How does an antibody grip a surface where positive charges crowd around oily side chains? The target, a bacterial core-binding (CB) domain-containing protein, offers helices bearing phenylalanine, valine and leucine beside loops rich in lysine and histidine. A binder must cover nonpolar surface without leaving buried polar groups short of partners.

Target sequence: MESGNATIEPKPQKLLDRVRSAIRLRHYSPRTEEAYVGWIRRFVFFHHKRHPTEMGDAEVRQFLSDLAEKQSVSASTQNQALNALVFLYREVLQLPLGKMEPFVRAKRPKNLPLC

Starting antibody Fv: VH: EVKLEESGGGLVQPGGSMKLSCAASGFTVSKHNSDWVRQSPEKGLEWVAEIISEDLPDAIHYAESVKGRFTVSRDDSKSSVYLQMNSLRAEDTGIYYCSGISLRYWGQGTLVTVSA VL: QVVLTQSPGIMSASPGEKVTITCSASSSVKSIYWFQQKPGTSPKLWIYSTSNLASGVPARFRGSGSGTSYSLTISRMEAEDAATYYCQQSSESSITFGGGTKLEIK

Predicted complex (target, then binder):
């Protein structure tokens, strides 16, 4: 049973719960929620469980470059990771990422399907 | 400015117990990673335990050599991290460092000697 | 558990020489941290995430590597660089250090 604890002095949520709450407040899809939570979890583990408030532009660039270079993800996948991390820092942590130095971009597929 | 200061070391007999304290300033101990790392001439630097941000899952981990004997904890109201050490052995002898914010900052260490 | 093996265990270098210290992991790791320690002092973070210099570390230091093979390089040895250097990795449940490399000036 979900109680009305949200109407009583709420206790601080854990990071991933805050991410989910921020996504749901903005009416993003459940698929987007799972993708963003997944990317944020991967980012944290990539950096040895450092809390995102200890990290910033350099750590984001390193993670995204690793996706392209070592894991060979698609451009759309890398962009999804970027969007998740930008969302985390801007909307959840209120520590917006600064002007980002170039990072290694994943290559686009050439033959996009017609819709 | 982040500062860490260990205390509570000393001489203890095998099988005995000891509690180390780490006074921290310049950060909130429940929001960041803290670690205990020990050093001896025989083994060099050896990680002992971590307690990571309460925001993250699986917050507490131990080295296999101390699991079941040592307990790490923290108290935000005292700005402190603790290491309770039980069933101490000679091989636990060393300098114990408290480290904060993912091993970025280190205290000066406290000597623990386990000897008959 | 990942074992980190540093080589050499001890070495000497004259001022101005290039120094390379290696750290080999028993299985693939994502990144390596390096620590500098001088006698009577606590370790200091020197290089984080394989290649990023910690604050105040001279530009003559460089970290590199991937997978199981990592290195710390000093382009030109200085007397103040004499110290013991440790590599370190983190996994989900454990942290391990290398055995250290003692670097002496001579």
């Amino acid at each position: 049973m979900e109680s009305g604890n949200a109407t009583i002095e709420p206790k601080p949520q854990k990071l991933l719960d805050r991410v989910r709450s921020a996504i749901r407040l903005r009416h993003y899809s459940p698929r987007t929620e799972e993708a963003y939570v997944g990317w944020i979890r991967r980012f944290v583990f990539f950096h040895h469980k450092r809390h995102p408030t200890e990290m910033g532009d350099a750590e984001v660039r390193q993670f995204l470059s690793d996706l392209a270079e070592k894991q060979s993800v698609s451009a759309s996948t890398q962009n999804q990771a970027l969007n998740a991390l930008v969302f985390l820092y801007r909307e959840v942590l209120q520590l917006p990422l600064g002007k980002m130095e170039p990072f290694v971009r994943a290559k686009r597929p050439k033959n996009l399907p017609l819709c | 400015e982040v500062k860490l200061e260990e205390s509570g070391g000393g001489l203890v007999q095998p099988g005995g117990s000891m509690k180390l304290s780490c006074a921290a300033s310049g950060f909130t101990v429940s929001k960041h990673n803290s670690d205990w790392v020990r050093q001896s001439p025989e083994k060099g630097l050896e990680w002992v335990a971590e307690i990571i941000s309460e925001d993250l899952p699986d917050a507490i981990h131990y080295a296999e050599s101390v699991k079941g004997r040592f307990t790490v904890s923290r108290d935000d109201s005292k700005s402190s991290v603790y290491l309770q050490m039980n069933s101490l052995r000679a091989e636990d002898t060393g300098i114990y460092y408290c480290s904060g914010i993912s091993l970025r900052y280190w205290g000066q260490g406290t000597l623990v000697t386990v000897s008959a | 558990q990942v074992v980190l093996t540093q080589s050499p265990g001890i070495m000497s270098a004259s001022p101005g020489e290039k120094v390379t210290i290696t750290c080999s992991a028993s299985s693939s790791v994502k990144s390596i941290y390096w620590f500098q320690q001088k006698p009577g002092t606590s370790p200091k973070l020197w290089i984080y995430s394989t290649s990023n210099l910690a604050s105040g570390v001279p530009a003559r230091f460089r970290g590199s590597g991937s997978g199981t093979s990592y290195s710390l390089t000093i382009s030109r040895m200085e007397a103040e660089d004499a110290a013991t250097y440790y590599c370190q990795q983190s996994s989900e449940s454990s942290i391990t250090f290398g055995g250290g490399t003692k670097l002496e000036i001579k």

Binder residues carry H: for the heavy chain or L: for the light chain, target residues have no prefix, and numbering is sequential along each chain. Every structure here, and every gain, loss or lack of change, is computed rather than measured. Each trial is compared with the baseline, the best design up to that point.

## Trial 1: L:Ser49Asp

L:Ser49, in CDR-L2, forms a backbone hydrogen bond with the target's Gln62. What happens when aspartate takes its place?

The substitution is predicted to impair binding and is dropped. No reliable bound structure emerges, so the cause is uncertain, though a carboxylate may be costly to strip of water here.

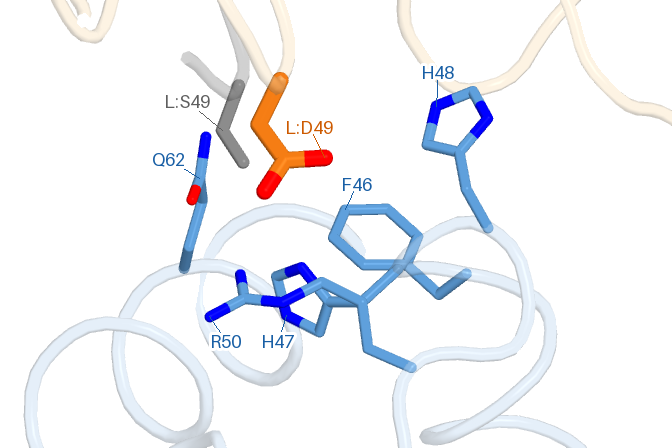
L:Ser49Asp near Phe46, His47, His48, Arg50 and Gln62, with the old side chain gray, the new one orange and target residues blue. These views use one predicted model apiece and draw its polar contacts as dashes; the text follows the consensus of the predictions, so the two can differ.

## Trial 2: L:Tyr33Phe

L:Tyr33, in CDR-L1, only grazes His48 and Arg50. Does removing its hydroxyl matter?

Phenylalanine is predicted to diminish binding, so tyrosine stays. The variant cannot be placed with confidence, but the hydroxyl plausibly suits these polar neighbors better than a bare ring does.

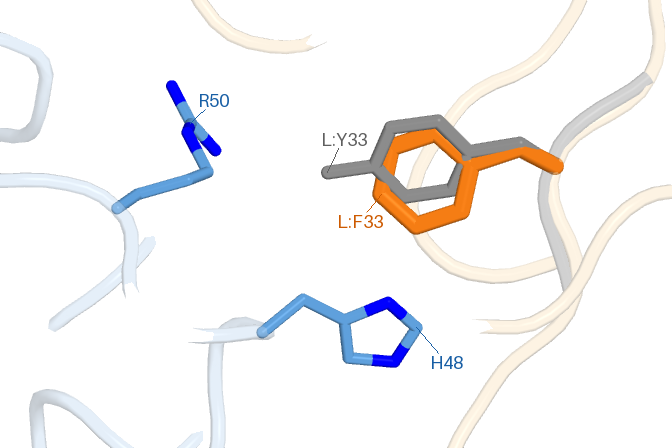
L:Tyr33Phe overlaid on the baseline pose, beside His48 and Arg50.

## Trial 3: L:Gln89Leu

In CDR-L3, L:Gln89 makes marginal contact with His48. How does a nonpolar residue of similar size fare?

Predicted binding is essentially unchanged, and the baseline stands. Leucine finds no lasting contact, and the backbone bond between L:Ser49 and Gln62 disappears. The glutamine amide seems to contribute little.

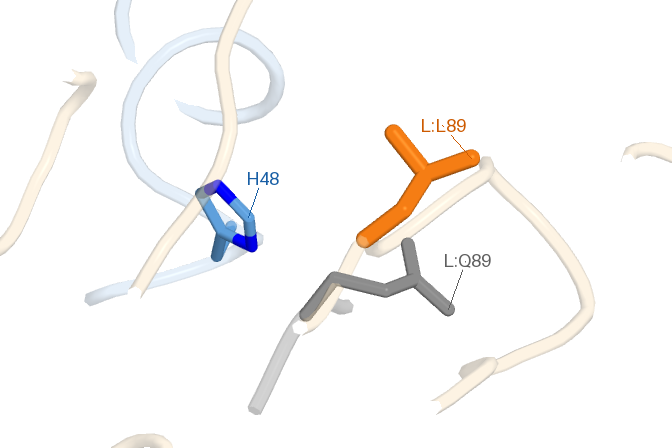
L:Gln89Leu beside His48.

## Trial 4: L:Ser93Asp

L:Ser93, also in CDR-L3, brushes Lys49. What does a negative charge do near that lysine?

It is predicted to leave binding about the same and is not kept. Aspartate makes no stable contact with the target, and L:Ser49 again loses its bond to Gln62. Nearby opposite charges do not guarantee a salt bridge.

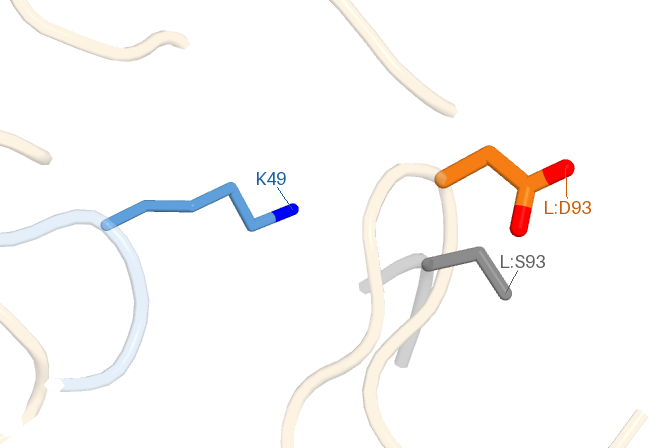
L:Ser93Asp beside Lys49.

## Trial 5: H:Asp55Gln and H:Leu56Ala

In CDR-H2, H:Asp55 lies against Leu15 and His51, hydrogen-bonds to His51 and forms a salt bridge with Arg18, while H:Leu56 rests on Val44. What follows from neutralizing one and shortening the other?

Together they are predicted to diminish binding sharply, and both are discarded. The modelled complex is too uncertain to interpret. Lost charge, lost hydrophobic bulk or both could be responsible.

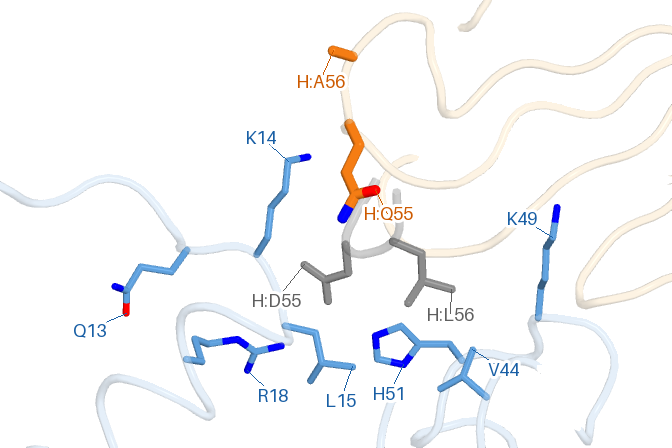
H:Asp55Gln and H:Leu56Ala overlaid on the baseline pose, near Leu15, Arg18, Val44 and His51.

## Trial 6: L:Ser90Asn

L:Ser90, in CDR-L3, sits against His48 and hydrogen-bonds to it. How does a larger polar side chain compare?

Little change in binding is predicted, so serine remains. Asparagine still touches His48 but lacks the hydrogen bond. Elsewhere, H:Asn33 gains a backbone bond with the target's Glu54, while H:Glu50 loses its salt bridge to Lys49. These changes may roughly cancel.

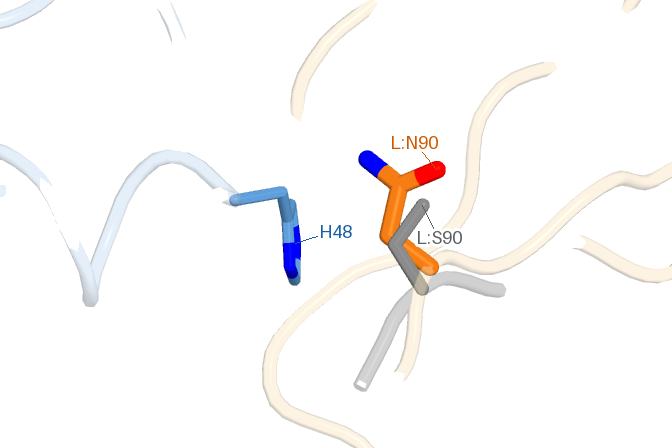
L:Ser90Asn beside His48.

## Trial 7: H:Asn33Tyr

H:Asn33, in CDR-H1, hydrogen-bonds to the backbone of Lys49. What is the effect of tyrosine here?

Tyrosine is predicted to impair binding severely and is rejected. No dependable pose results. A backbone partner has little freedom to move, so the much longer side chain probably cannot reproduce the bond and may crowd the loop.

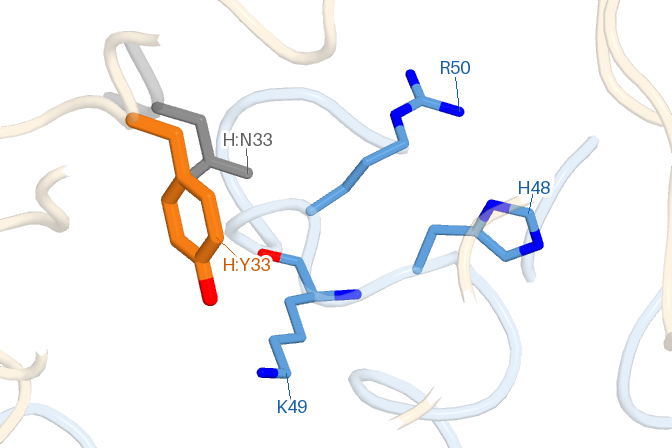
H:Asn33Tyr overlaid on the baseline pose, near His48, Lys49 and Arg50.

## Trial 8: H:Asp55Asn and L:Ser31Thr

H:Asp55 engages Leu15, Arg18 and His51, and L:Ser31 in CDR-L1 hydrogen-bonds to His48. What if each becomes a close chemical relative?

The pair is predicted to diminish binding greatly, and neither is retained. The binding geometry is left unresolved. Asparagine removes a charge and threonine adds a methyl group near His48, and either might account for the loss.

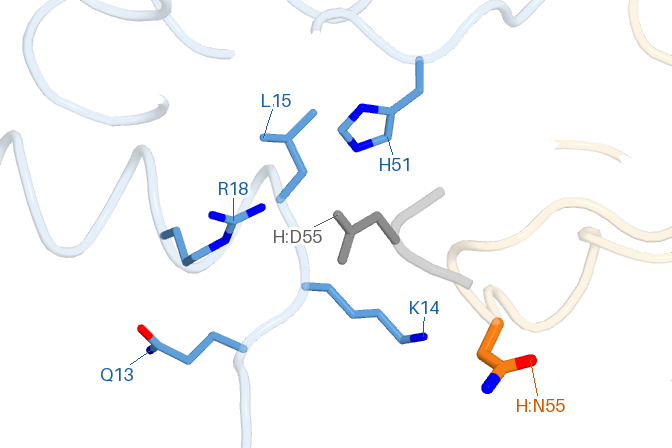
H:Asp55Asn overlaid on the baseline pose, near Leu15, Arg18 and His51.

## Trial 9: H:Glu54Lys and L:Ser91Thr

H:Glu54, in CDR-H2, has a backbone hydrogen bond with Lys14, while L:Ser91 in CDR-L3 skims Lys49. What comes of reversing the first residue's charge and adding a methyl to the second?

This combination is predicted to improve binding, and both substitutions enter the baseline. H:Lys54 keeps the backbone bond, and L:Thr91 lightly touches His48. H:Leu56 gains contact with Lys49, which loses its salt bridge to H:Glu50. These contacts do not clearly explain the gain, and neither substitution can be credited alone.

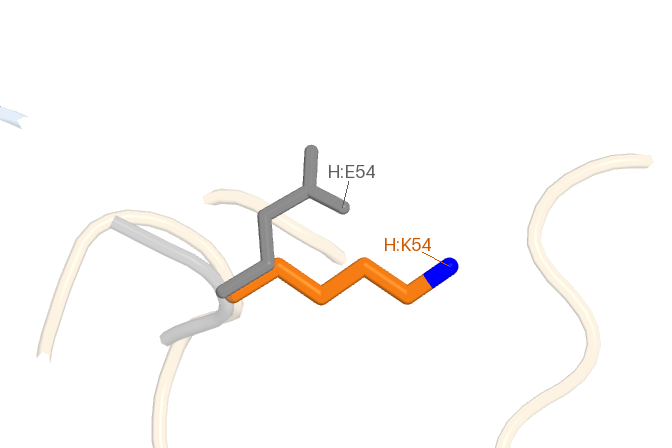
H:Glu54Lys, with no target residue near enough to be drawn.

## Trial 10: H:Pro57Met

H:Pro57, in CDR-H2, scarcely reaches Lys49. How does a long, flexible side chain compare with its rigid ring?

Methionine is predicted to boost binding and is carried forward. It settles against Phe45, and covering that aromatic surface is a likely source of the gain. The H:Glu50 salt bridge returns, L:Ser31 adds a backbone bond with His48, and L:Asn52 bonds to Gln62. In exchange, H:Lys54 lets go of Lys14, and H:Leu56 of Lys49.

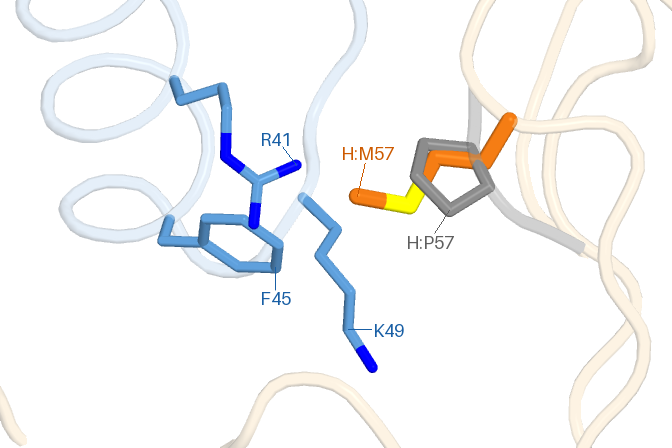
H:Pro57Met near Arg41, Phe45 and Lys49.

## Trial 11: H:Leu56Ala

H:Leu56 lies against Val44. What happens when it alone is trimmed to alanine?

The trimming is predicted to impair binding heavily, so leucine stays. There is no trustworthy pose to inspect, but a methyl group is probably too short to cover Val44. This substitution could thus explain the result of trial 5, though it does not show that H:Asp55Gln is harmless.

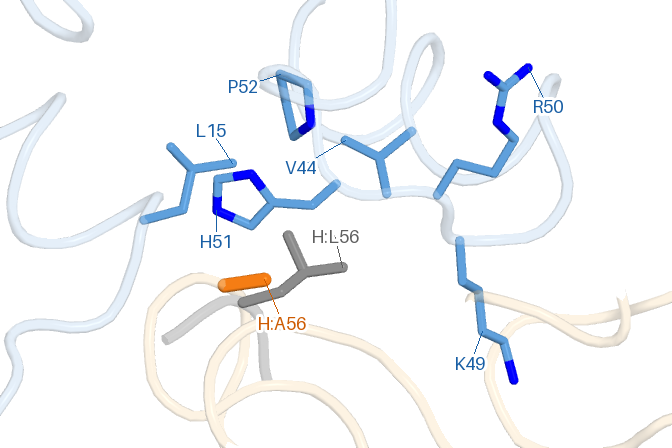
H:Leu56Ala near Leu15, Val44, Lys49 and His51.

## Trial 12: L:Lys30Leu

L:Lys30, in CDR-L1, has only glancing contact with Phe46 and Gln71. What does trading its charge for a branched hydrocarbon do?

Leucine is predicted to improve binding and joins the baseline. It nestles against Phe45 and Phe46, which presumably suit it better than they suit a charged lysine. CDR-H2 also adjusts: H:Lys54 meets Pro12, and H:Leu56 touches Lys49 and pairs its backbone with that of Leu15. H:Asp55 gives up its Arg18 salt bridge, along with a hydrogen bond and packing at His51.

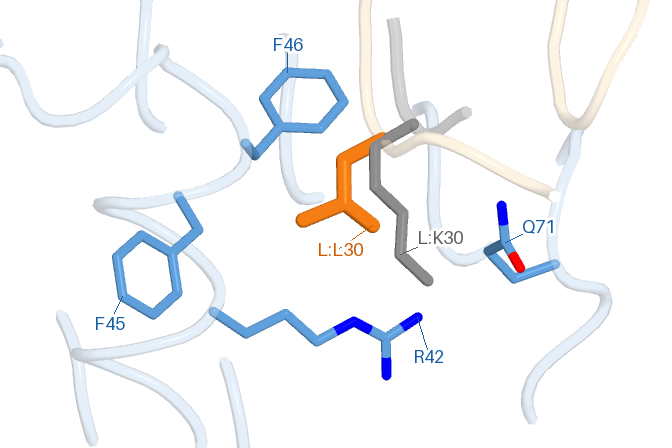
L:Lys30Leu near Arg42, Phe45, Phe46 and Gln71.

## Trial 13: H:His32Lys

H:His32, in CDR-H1, hydrogen-bonds to the target's Glu54. Does a full positive charge change anything?

Predicted binding holds level, and histidine is retained. Lysine lies along Glu54 and forms a salt bridge with it, but the costs of shedding water and fixing a flexible chain may offset the attraction.

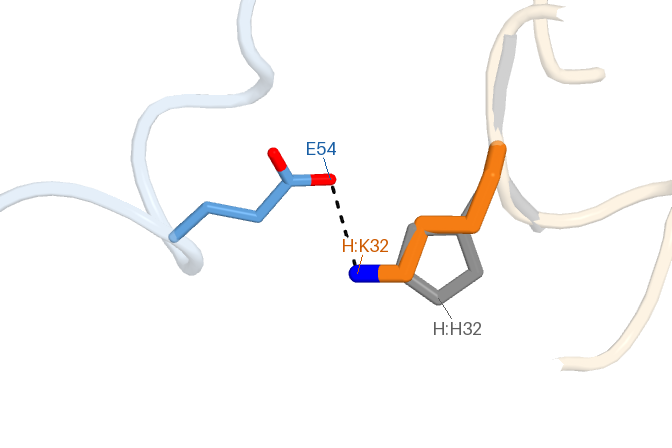
H:His32Lys beside the target's Glu54.

## Trial 14: L:Gln89Arg and L:Glu92Asn

L:Gln89 grazes His48. Its CDR-L3 neighbor L:Glu92 forms a salt bridge with Arg41, leans on Phe45 and has a backbone bond with Lys49. What if the loop becomes more positive at both positions?

The two substitutions are predicted to diminish binding steeply and are dropped. L:Arg89 still hardly meets His48, and L:Asn92 keeps only the Phe45 contact. H:Asp55 recovers its Arg18 and His51 interactions, but H:Lys54 leaves Pro12 and H:Leu56 loses its backbone bond to Leu15. Breaking the Arg41 bridge while adding positive charge near a basic surface is a plausible cause, though the effects cannot be separated.

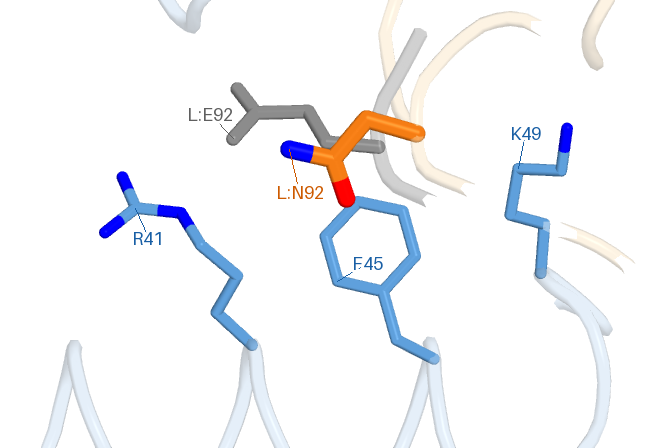
L:Glu92Asn near Arg41, Phe45 and Lys49.

## Trial 15: H:Lys54Glu and L:Ile95Val

H:Lys54 rests on Pro12, and L:Ile95 in CDR-L3 has no consistent target contact. What results from restoring the glutamate and shortening the isoleucine?

The predicted effect on binding is negligible, leaving the baseline as it is. H:Glu54 also rests on Pro12, and valine remains unengaged. H:Asp55 gains contact with Pro12 and His51, and H:Asp58 forms a salt bridge with Lys11, while H:Met57 parts from Lys49 and L:Ser49 loses its Gln62 bond. A positive charge at H:54 appears unnecessary in this setting.

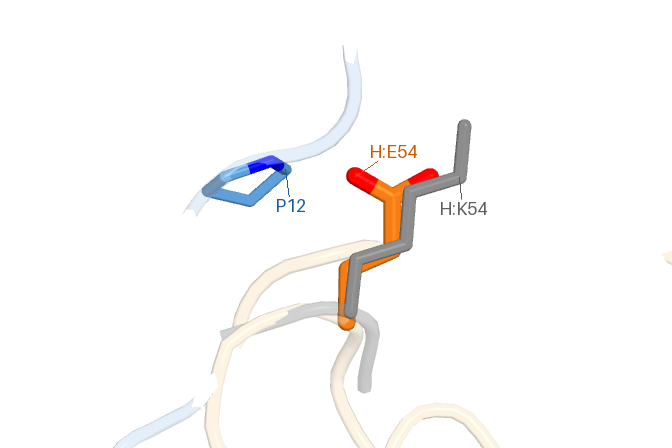
H:Lys54Glu beside Pro12.

## Trial 16: H:Ile52Gln and L:Ser49Leu

H:Ile52, in CDR-H2, just reaches Lys49, while L:Ser49 hydrogen-bonds to His47 and has its backbone bond with Gln62. What if the first turns polar and the second nonpolar?

Both are set aside, as the pair is predicted to impair binding strongly. H:Gln52 stays peripheral, and L:Leu49 presses against Phe46 and Gln62 without serine's bonds. H:Ser102 and L:Ser90 gain hydrogen bonds at His48, but H:Asn33 loses its bond to Lys49, H:Leu56 its bond to Leu15, and H:Lys54 its Pro12 contact. The lost interactions may outweigh the new ones, with either substitution potentially responsible.

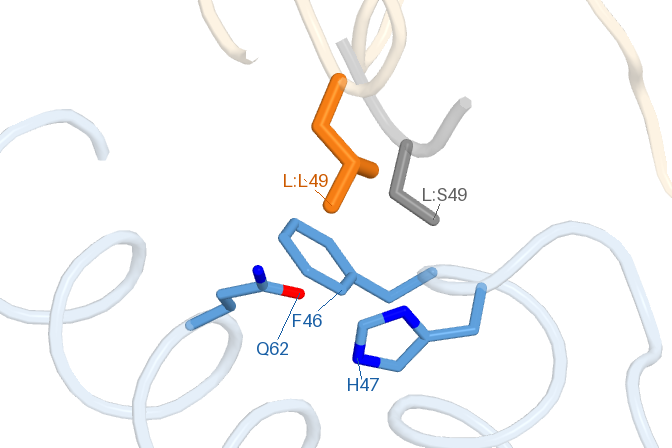
L:Ser49Leu near Phe46, His47 and Gln62.

## Trial 17: H:Ser102Leu and L:Asn52Ser

H:Ser102, in CDR-H3, lightly touches His48, Lys49 and Arg50, and L:Asn52 in CDR-L2 hydrogen-bonds to Gln62. How does enlarging one and shrinking the other play out?

The combination is predicted to diminish binding by a wide margin and is not adopted. H:Leu102 fits closely against all three loop residues, while L:Ser52 scarcely meets Gln62. Leucine may screen polar groups from water, the missing hydrogen bond may matter, or both.

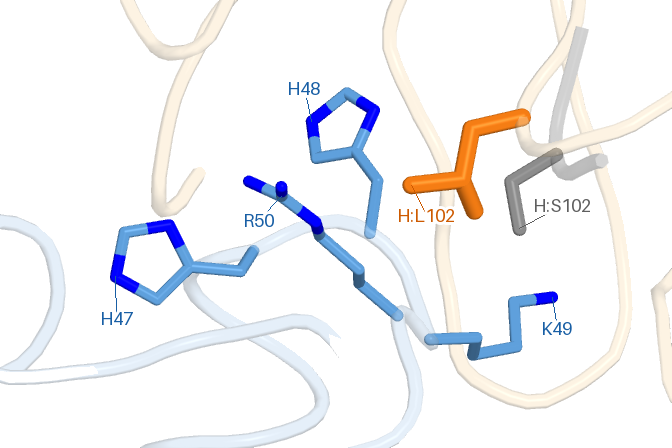
H:Ser102Leu near His47, His48, Lys49 and Arg50.

## The resulting design

The best design overall is the baseline from trial 12, carrying H:Glu54Lys, H:Pro57Met, L:Lys30Leu and L:Ser91Thr. Together these are predicted to boost binding greatly over the start, and the modelled interface is moderately confident.

Final sequence: VH: EVKLEESGGGLVQPGGSMKLSCAASGFTVSKHNSDWVRQSPEKGLEWVAEIISKDLMDAIHYAESVKGRFTVSRDDSKSSVYLQMNSLRAEDTGIYYCSGISLRYWGQGTLVTVSA VL: QVVLTQSPGIMSASPGEKVTITCSASSSVLSIYWFQQKPGTSPKLWIYSTSNLASGVPARFRGSGSGTSYSLTISRMEAEDAATYYCQQSTESSITFGGGTKLEIK

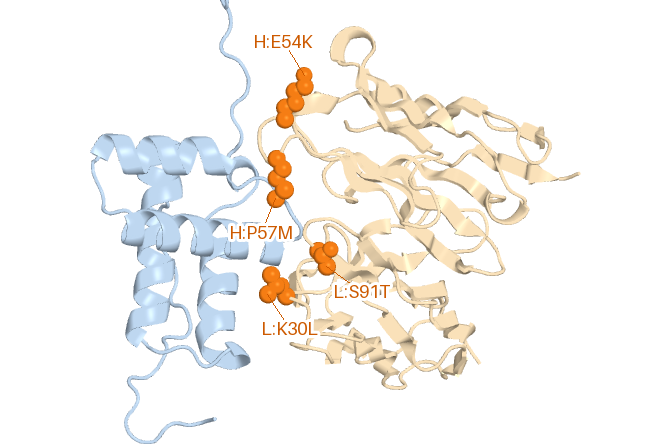
The whole final complex, with the target pale blue, the binder pale orange and side chains that differ from the start as orange spheres.

## What this target wants

The predictions favor sizable nonpolar side chains over the target's hydrophobic helical surface. H:Leu56 covers Leu15 and Val44, H:Met57 reaches Phe45, and L:Leu30 spans Phe45 and Phe46. Each is supported by a single-substitution trial.

Around the stretch from His47 to Arg50 and at Gln62, they favor polar groups: compact H:Asn33 for the Lys49 backbone and hydroxyl-bearing L:Tyr33 beside His48. Small, neutral L:Ser49 bonds to His47 and Gln62. L:Ser31, L:Asn52, H:Asp55 and the acidic L:Glu92 facing Arg41 also look worth keeping, although that evidence comes only from paired substitutions.

The predictions argue against shortening H:Leu56, putting a bulky ring at H:33, removing the hydroxyl at L:33 or placing an acid at L:49. More tentatively, they discourage a more positive CDR-L3 and hydrophobic bulk against the polar loop. New salt bridges bring no clear predicted benefit, so the favored approach is to cover the phenylalanines while preserving the hydrogen bonds beside them.